# Designing a minibinder for an exposed strand and a tyrosine patch on AF_1993

An exposed β-strand offers backbone groups that need hydrogen-bond partners, while tyrosines combine nonpolar rings with polar hydroxyls. A site on AF_1993, an uncharacterized protein from *Archaeoglobus fulgidus*, presents both, and a binder must compensate for the water it displaces from each.

The target sequence is: NYYYEANYDKELVAYDEGVFNDRVHFTSELLGPGTYRIIAGGTGIVEDIEIIDRSGNVVAKHEDTTNLLYGSSNSFVVRVNYAPPNPGEEYEATIEIYRYVEK

The starting 93-residue minibinder is: SKVRITIKIEADSPEEAKKLLEEIMKFALELARKLGITVRYRIKIEDGTIEIEIFVEAEDPEVAREFAKKIEQLAREIADQMGVKVEITIEVE

Backbone model:
Amino acid sequence: NYYYEANYDKELVAYDEGVFNDRVHFTSELLGPGTYRIIAGGTGIVEDIEIIDRSGNVVAKHEDTTNLLYGSSNSFVVRVNYAPPNPGEEYEATIEIYRYVEK
Amino acid sequence: SKVRITIKIEADSPEEAKKLLEEIMKFALELARKLGITVRYRIKIEDGTIEIEIFVEAEDPEVAREFAKKIEQLAREIADQMGVKVEITIEVE
């Protein structure tokens, strides 16, 4: 979303990539309070982006986007679930997480 | 108790929409801090609109409802002052 990007600086806080042929997930470190952009990509299927609280409970599940703009007043963990596009098919999975700071 | 507040902002300019978003979020975060509750939010930006979903969970259902009510009141007041259209939905889960 071009407007949000133009008015805030963002800092990359997590990045990972890999090639897989089965279901995998990415789980972030504990992220502090703030506003984050979570971008899940690659050639596989991004099934969902989950938000997990400090106690390990899934408090939100986003199945409608691979580019999520999300925030919290408390710490949380992001988990992204990937699947092959077809059973056993090799695929690429990527994750980028940025934290927004006001310019 | 869980409450979801959805605010859809339609403004003539992106700057107006961003300003209203920032005012709402600043107030929401400050109120949450004062009440000792956690808020979570999702921002969706599409052509001509910004949608904010604010999720609050509180042990006391009255606290969650009062939070939502105060956010709605503020959002409507600022939107009116700015001449910006808003659509607000409050859902209790």

All structures and binding outcomes here are computed predictions, not measurements.

At the start, the binder's second strand pairs with the target backbone: binder Val39, Tyr41 and Ile43 hydrogen-bond to target Ser73, Gly71 and Leu69, respectively. The binder's first helix meets target Tyr3, Tyr4, Asn7 and Tyr8. Each variant is made from, and compared with, the best design so far, called the incumbent. Edits always refer to the binder.

## 1. A11G, A17L and M25L

What happens when A11G trims a loop residue while A17L and M25L put leucines in the first helix? Predicted affinity stays about the same, and the edits are dropped.

Binder Leu17 just brushes target Tyr3, where alanine has no lasting contact, and positions 11 and 25 stay out of the interface. Elsewhere, binder Tyr41 gains a hydrogen bond to the backbone of target Gly34, while binder Thr38 and Arg42 lose theirs to target Asn74 and His62. Such gains and losses may cancel.

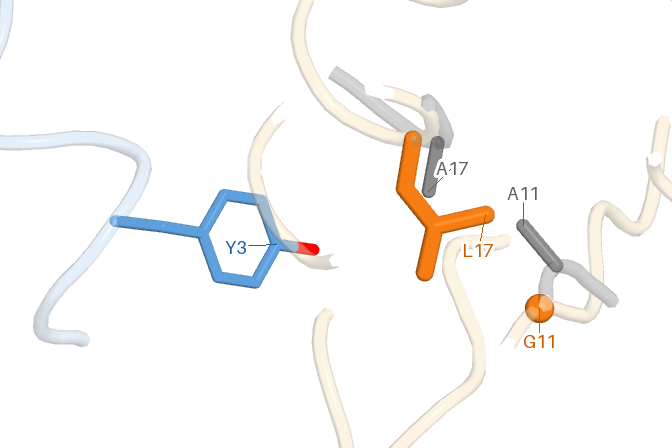
A17L and A11G are shown with target Tyr3, with old side chains in gray, new ones in orange and the target in blue. Here and below, any dashes link polar atoms that lie close in one sampled model; some don't hold up in repeat predictions, and the text doesn't count them.

## 2. E22R and M25L

How does the first helix take a charge reversal, E22R, together with M25L? The modelled interaction gets slightly weaker, so the starting design remains the incumbent.

Binder Glu22 hydrogen-bonds to target Tyr8, a natural pairing for a carboxylate. Arginine gives up that bond and only grazes target Tyr3, while binder Leu25 makes marginal contact with target Tyr4. The lost bond is a plausible cause, although the edits are not tested separately.

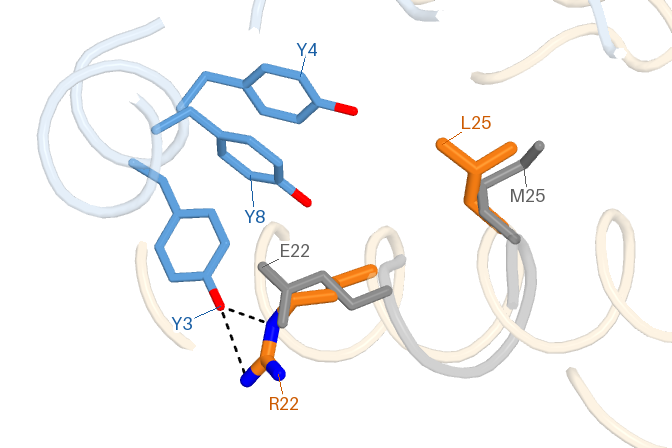
E22R and M25L appear with target Tyr3, Tyr4 and Tyr8.

## 3. L21F and M25L

What does an aromatic ring in the first helix, L21F, do alongside M25L? This variant is about as good a predicted binder as the incumbent, and it is not kept.

Binder Leu21 already rests against target Tyr4, and phenylalanine does the same without finding another partner. Binder position 25 has no lasting contact. Either hydrophobic side chain seems adequate at position 21.

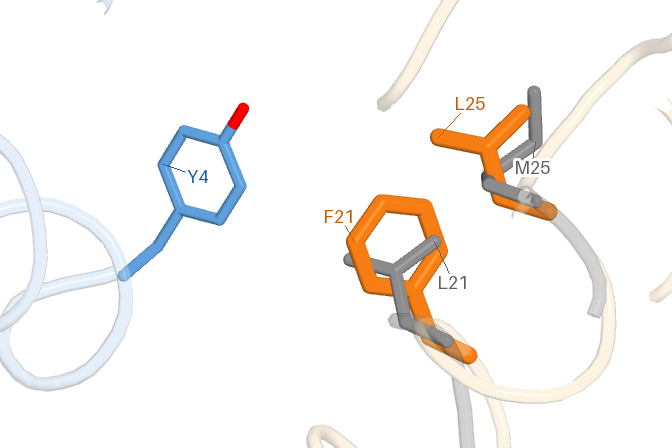
L21F and M25L are drawn with target Tyr4.

## 4. M25L and E57I

What if M25L comes with E57I, which removes a negative charge from the third strand? Predicted affinity is slightly higher, and this variant becomes the incumbent.

Neither position holds a contact with the target before or after, and the backbone of binder Val39 loses a hydrogen bond to target Ser72. The contacts do not explain the gain. Isoleucine generally favors strands, so an effect on the binder's own fold is conceivable, but neither edit is isolated.

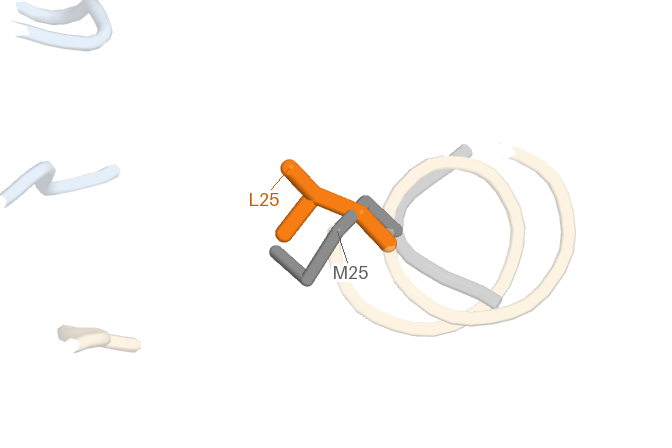
M25L is shown with no target residue near enough to draw.

## 5. R40M and I57E

How does the design respond to R40M in the second strand, with I57E restoring the glutamate? It is a slightly poorer predicted binder, and the incumbent stands.

Binder Met40 lies against target Val59 and Tyr70, just as arginine does, a reminder that arginine's long side chain can serve for packing. Binder position 57 still has no partner on the target. The small loss could come from either edit, and the unchanged contacts cannot say which.

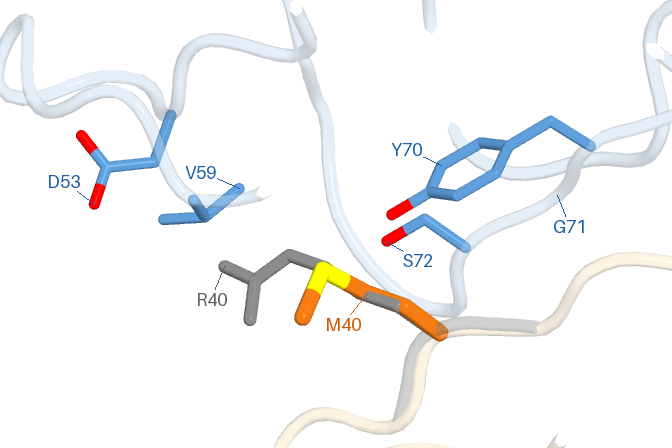
R40M is shown among target Asp53, Val59, Tyr70, Gly71 and Ser72.

## 6. I37Y, R42W and I45F

What comes of adding aromatics, with I37Y in a loop and R42W and I45F in the second strand? The modelled interaction gets far weaker, and all three edits are discarded.

Binder Arg42 forms a salt bridge with target Asp64, hydrogen-bonds to target His62 and leans on target Leu68. Tryptophan lies against the histidine and leucine but makes neither polar interaction. Binder Phe45 gains contact with target Asn1, Tyr3 and Leu69, while binder position 37 still only skims target Ser73.

Elsewhere, binder Tyr41 loses its packing against target Thr35 and Ser72, and binder Glu22 switches its hydrogen bond from target Tyr8 to Asn7. Losing the salt bridge probably contributes, though the added bulk may also unsettle the strand.

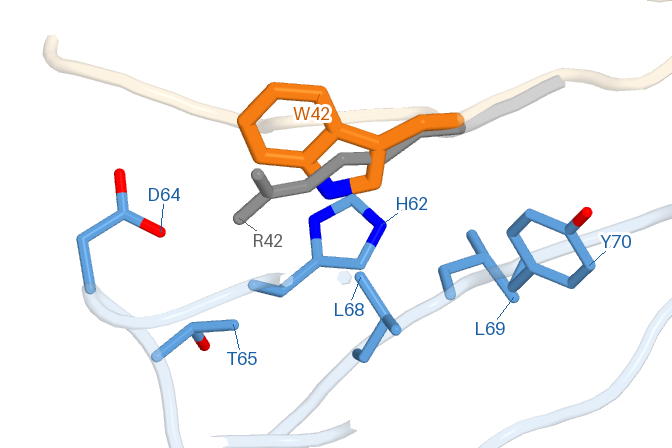
R42W appears with target His62, Asp64, Thr65, Leu68, Leu69 and Tyr70.

## 7. K18L, T38I and I57E

What follows from K18L in the first helix, T38I in the second strand and I57E in the third? The result is a better predicted binder and the new incumbent, so position 57 returns to glutamate.

Binder Lys18 rests only against target Asn7, whereas leucine also reaches target Tyr3, Tyr4 and Tyr8. Binder Ile38 settles against target Asn74, which threonine hardly reaches in the previous incumbent. Binder Glu57 stays off the interface, and binder Arg42 trades its hydrogen bond to target His62 for packing. Covering tyrosine rings with a nonpolar side chain is an appealing explanation, but position 38 may share the credit.

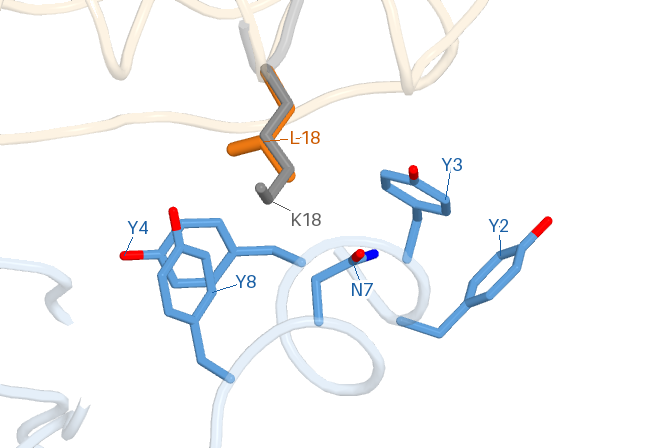
K18L is drawn with target Tyr2, Tyr3, Tyr4, Asn7 and Tyr8.

## 8. I38F

What does I38F alone do to the second strand? Predicted affinity is lower, so isoleucine stays.

Both side chains contact target Asn74, so the ring adds no partner. Binder Arg40 gains hydrogen bonds to target Val59 and Tyr70, but binder Glu15 and Leu29 lose touch with target Tyr3 and Ser73, respectively. In this background, the ring may shift how the first helix sits.

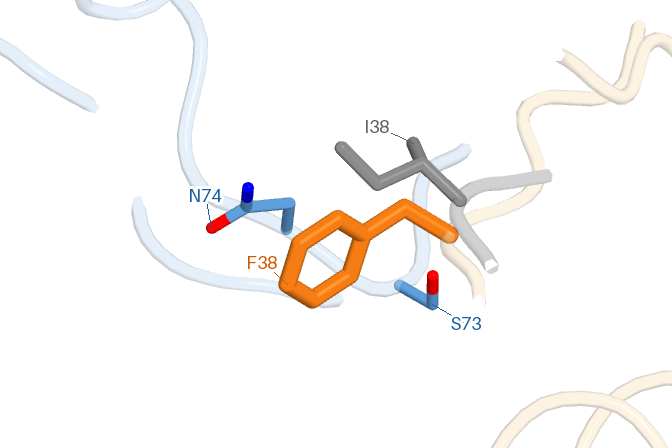
I38F is shown beside target Ser73 and Asn74.

## 9. L18F, V39I and I50F

How does the design fare with L18F in the first helix, V39I in the second strand and I50F in the third? The modelled interaction gets stronger, and all three edits pass into the new incumbent.

Binder Phe18 keeps target Tyr3, Tyr4 and Asn7 as partners but lets go of Tyr8. Binder Phe50 reaches target Tyr3 from a position that previously had no lasting contact. Binder Ile39 preserves the backbone pairing with target Ser73 and adds a backbone hydrogen bond to target Ser72.

Binder Ile43 and Ile45 also gain contact with target Tyr4 and Tyr3, and binder Tyr41 bonds to the backbone of target Gly34. Fuller burial of the tyrosines and a closer strand fit may both help, though no single edit can be credited.

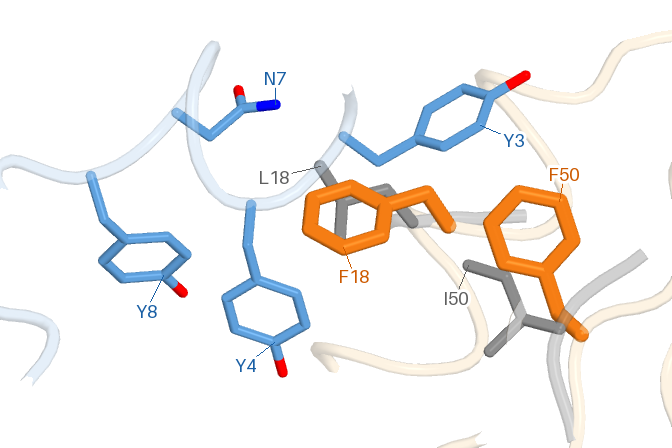
L18F and I50F appear with target Tyr3, Tyr4, Asn7 and Tyr8.

## 10. I38F, F55W and R65E

What happens when I38F joins F55W in the third strand and R65E in the second helix? Predicted affinity hardly moves, and the incumbent is retained.

Binder Phe38 meets target Asn74 as isoleucine does. Binder Trp55 comes into faint contact with target His62 and Tyr70, while binder position 65 has no partner. A salt bridge appears between binder Lys44 and target Asp64, but binder Leu29 loses target Ser73. An extra charge pair need not yield a net gain.

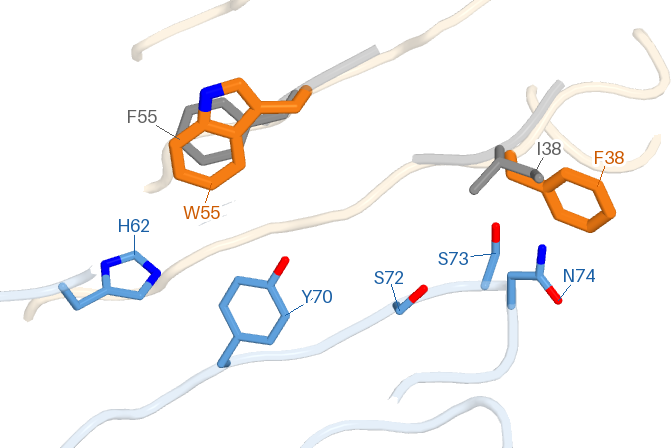
I38F and F55W are drawn with target His62, Tyr70, Ser72, Ser73 and Asn74.

## 11. K19R, K26R and I38F

What if I38F comes instead with K19R and K26R in the first helix? The modelled interaction is about as strong as before, and nothing is carried forward.

Both helix edits preserve charge at positions that do not engage the target. Binder Phe38 now touches target Ser73 as well as Asn74, and binder Arg42 reaches target Tyr70, with no evident benefit.

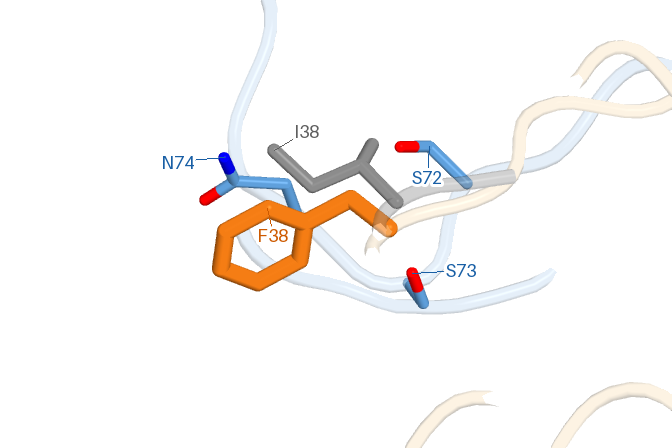
I38F is shown with target Ser72, Ser73 and Asn74.

## 12. I38F

How does I38F behave alone on the present incumbent? The variant is an essentially equal predicted binder, so Ile38 remains.

The ring again lies against target Asn74. New hydrogen bonds link binder Glu15 to target Tyr2 and the backbone of binder Ile45 to target Asn1. Unlike in variant 8, binder Leu29 keeps its contact with target Ser73, but variant 10 loses that contact at no net cost, so it is not a full explanation. The effect of this edit appears to depend on the surrounding sequence.

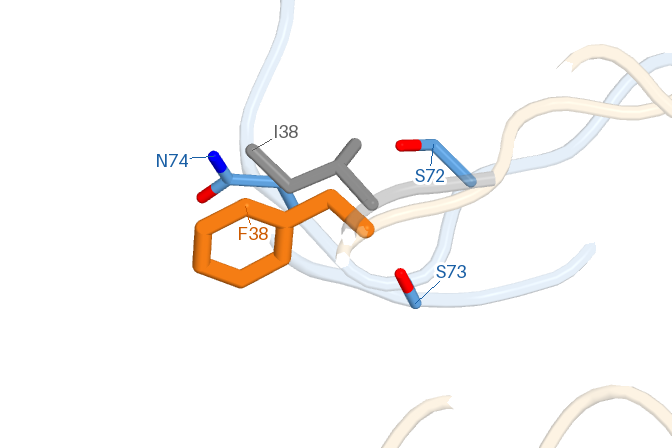
I38F appears next to target Ser72, Ser73 and Asn74.

## 13. I38F and T49R

What does T49R in the third strand do in combination with I38F? There is little change in predicted affinity, and neither edit is adopted.

Binder position 49 makes no lasting target contact as threonine or arginine, and binder position 38 keeps target Asn74 as its partner. Adjustments elsewhere, including a hydrogen bond from binder Arg40 to the backbone of target Val59, bring no clear advantage.

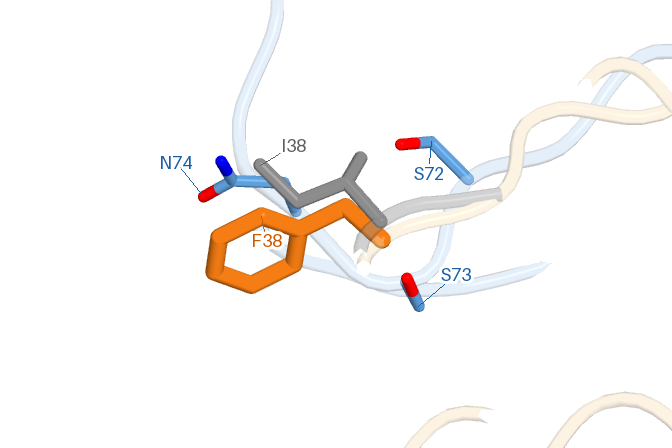
Target Ser72, Ser73 and Asn74 are drawn with the I38F edit.

## 14. K19R, K26R and R33Y

How do K19R, K26R and R33Y, all in the first helix, affect the design? The modelled interaction is practically unchanged, and the incumbent holds.

None of these positions keeps a contact with the target before or after editing, which probably explains why even exchanging a charge for a ring matters so little.

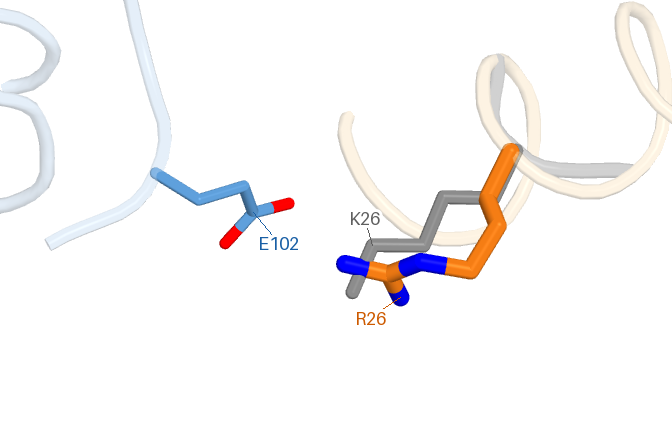
K26R is shown with target Glu102.

## What the target wants from a binder

The best design overall is variant 9, a far better predicted binder than the start, with a confidently modelled interface. Its net edits are K18F, M25L, T38I, V39I and I50F.

Its sequence is: SKVRITIKIEADSPEEAFKLLEEILKFALELARKLGIIIRYRIKIEDGTFEIEIFVEAEDPEVAREFAKKIEQLAREIADQMGVKVEITIEVE

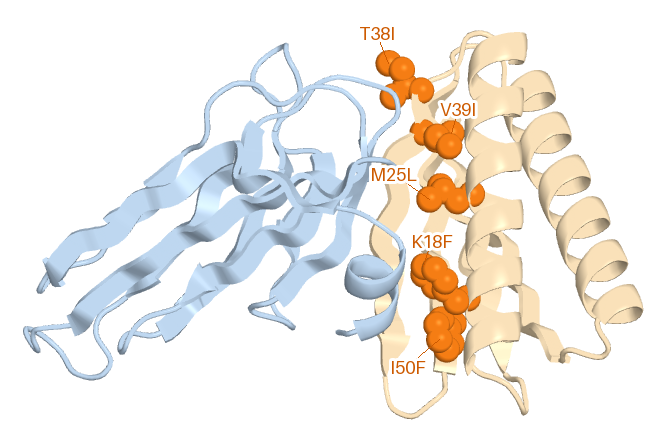
The whole final complex shows the target in pale blue and the binder in pale orange, with side chains that differ from the start as orange spheres.

The predictions favor a binder strand whose Ile39, Tyr41 and Ile43 pair with the backbone of target Ser73, Gly71 and Leu69. Along it, polar groups have specific partners: binder Tyr41 hydrogen-bonds to target Gly34 and Thr35, and binder Arg42 supplies a positive charge for target Asp64. Binder position 40 suits a long side chain lying across target Val59 and Tyr70, and isoleucine is large enough at binder position 38.

Around target Tyr3 and Tyr4, they favor a nonpolar cover, supplied by binder Pro14, Phe18, Ile43, Ile45 and Phe50. At its edge, binder Glu22 provides a hydrogen bond to target Tyr8.

The predictions argue against loading binder positions 37, 42 and 45 with aromatics at the expense of the salt bridge and, more tentatively, against reversing the charge at position 22. Phenylalanine at position 38 is neutral at best, and edits away from the interface change predicted affinity only slightly, if at all.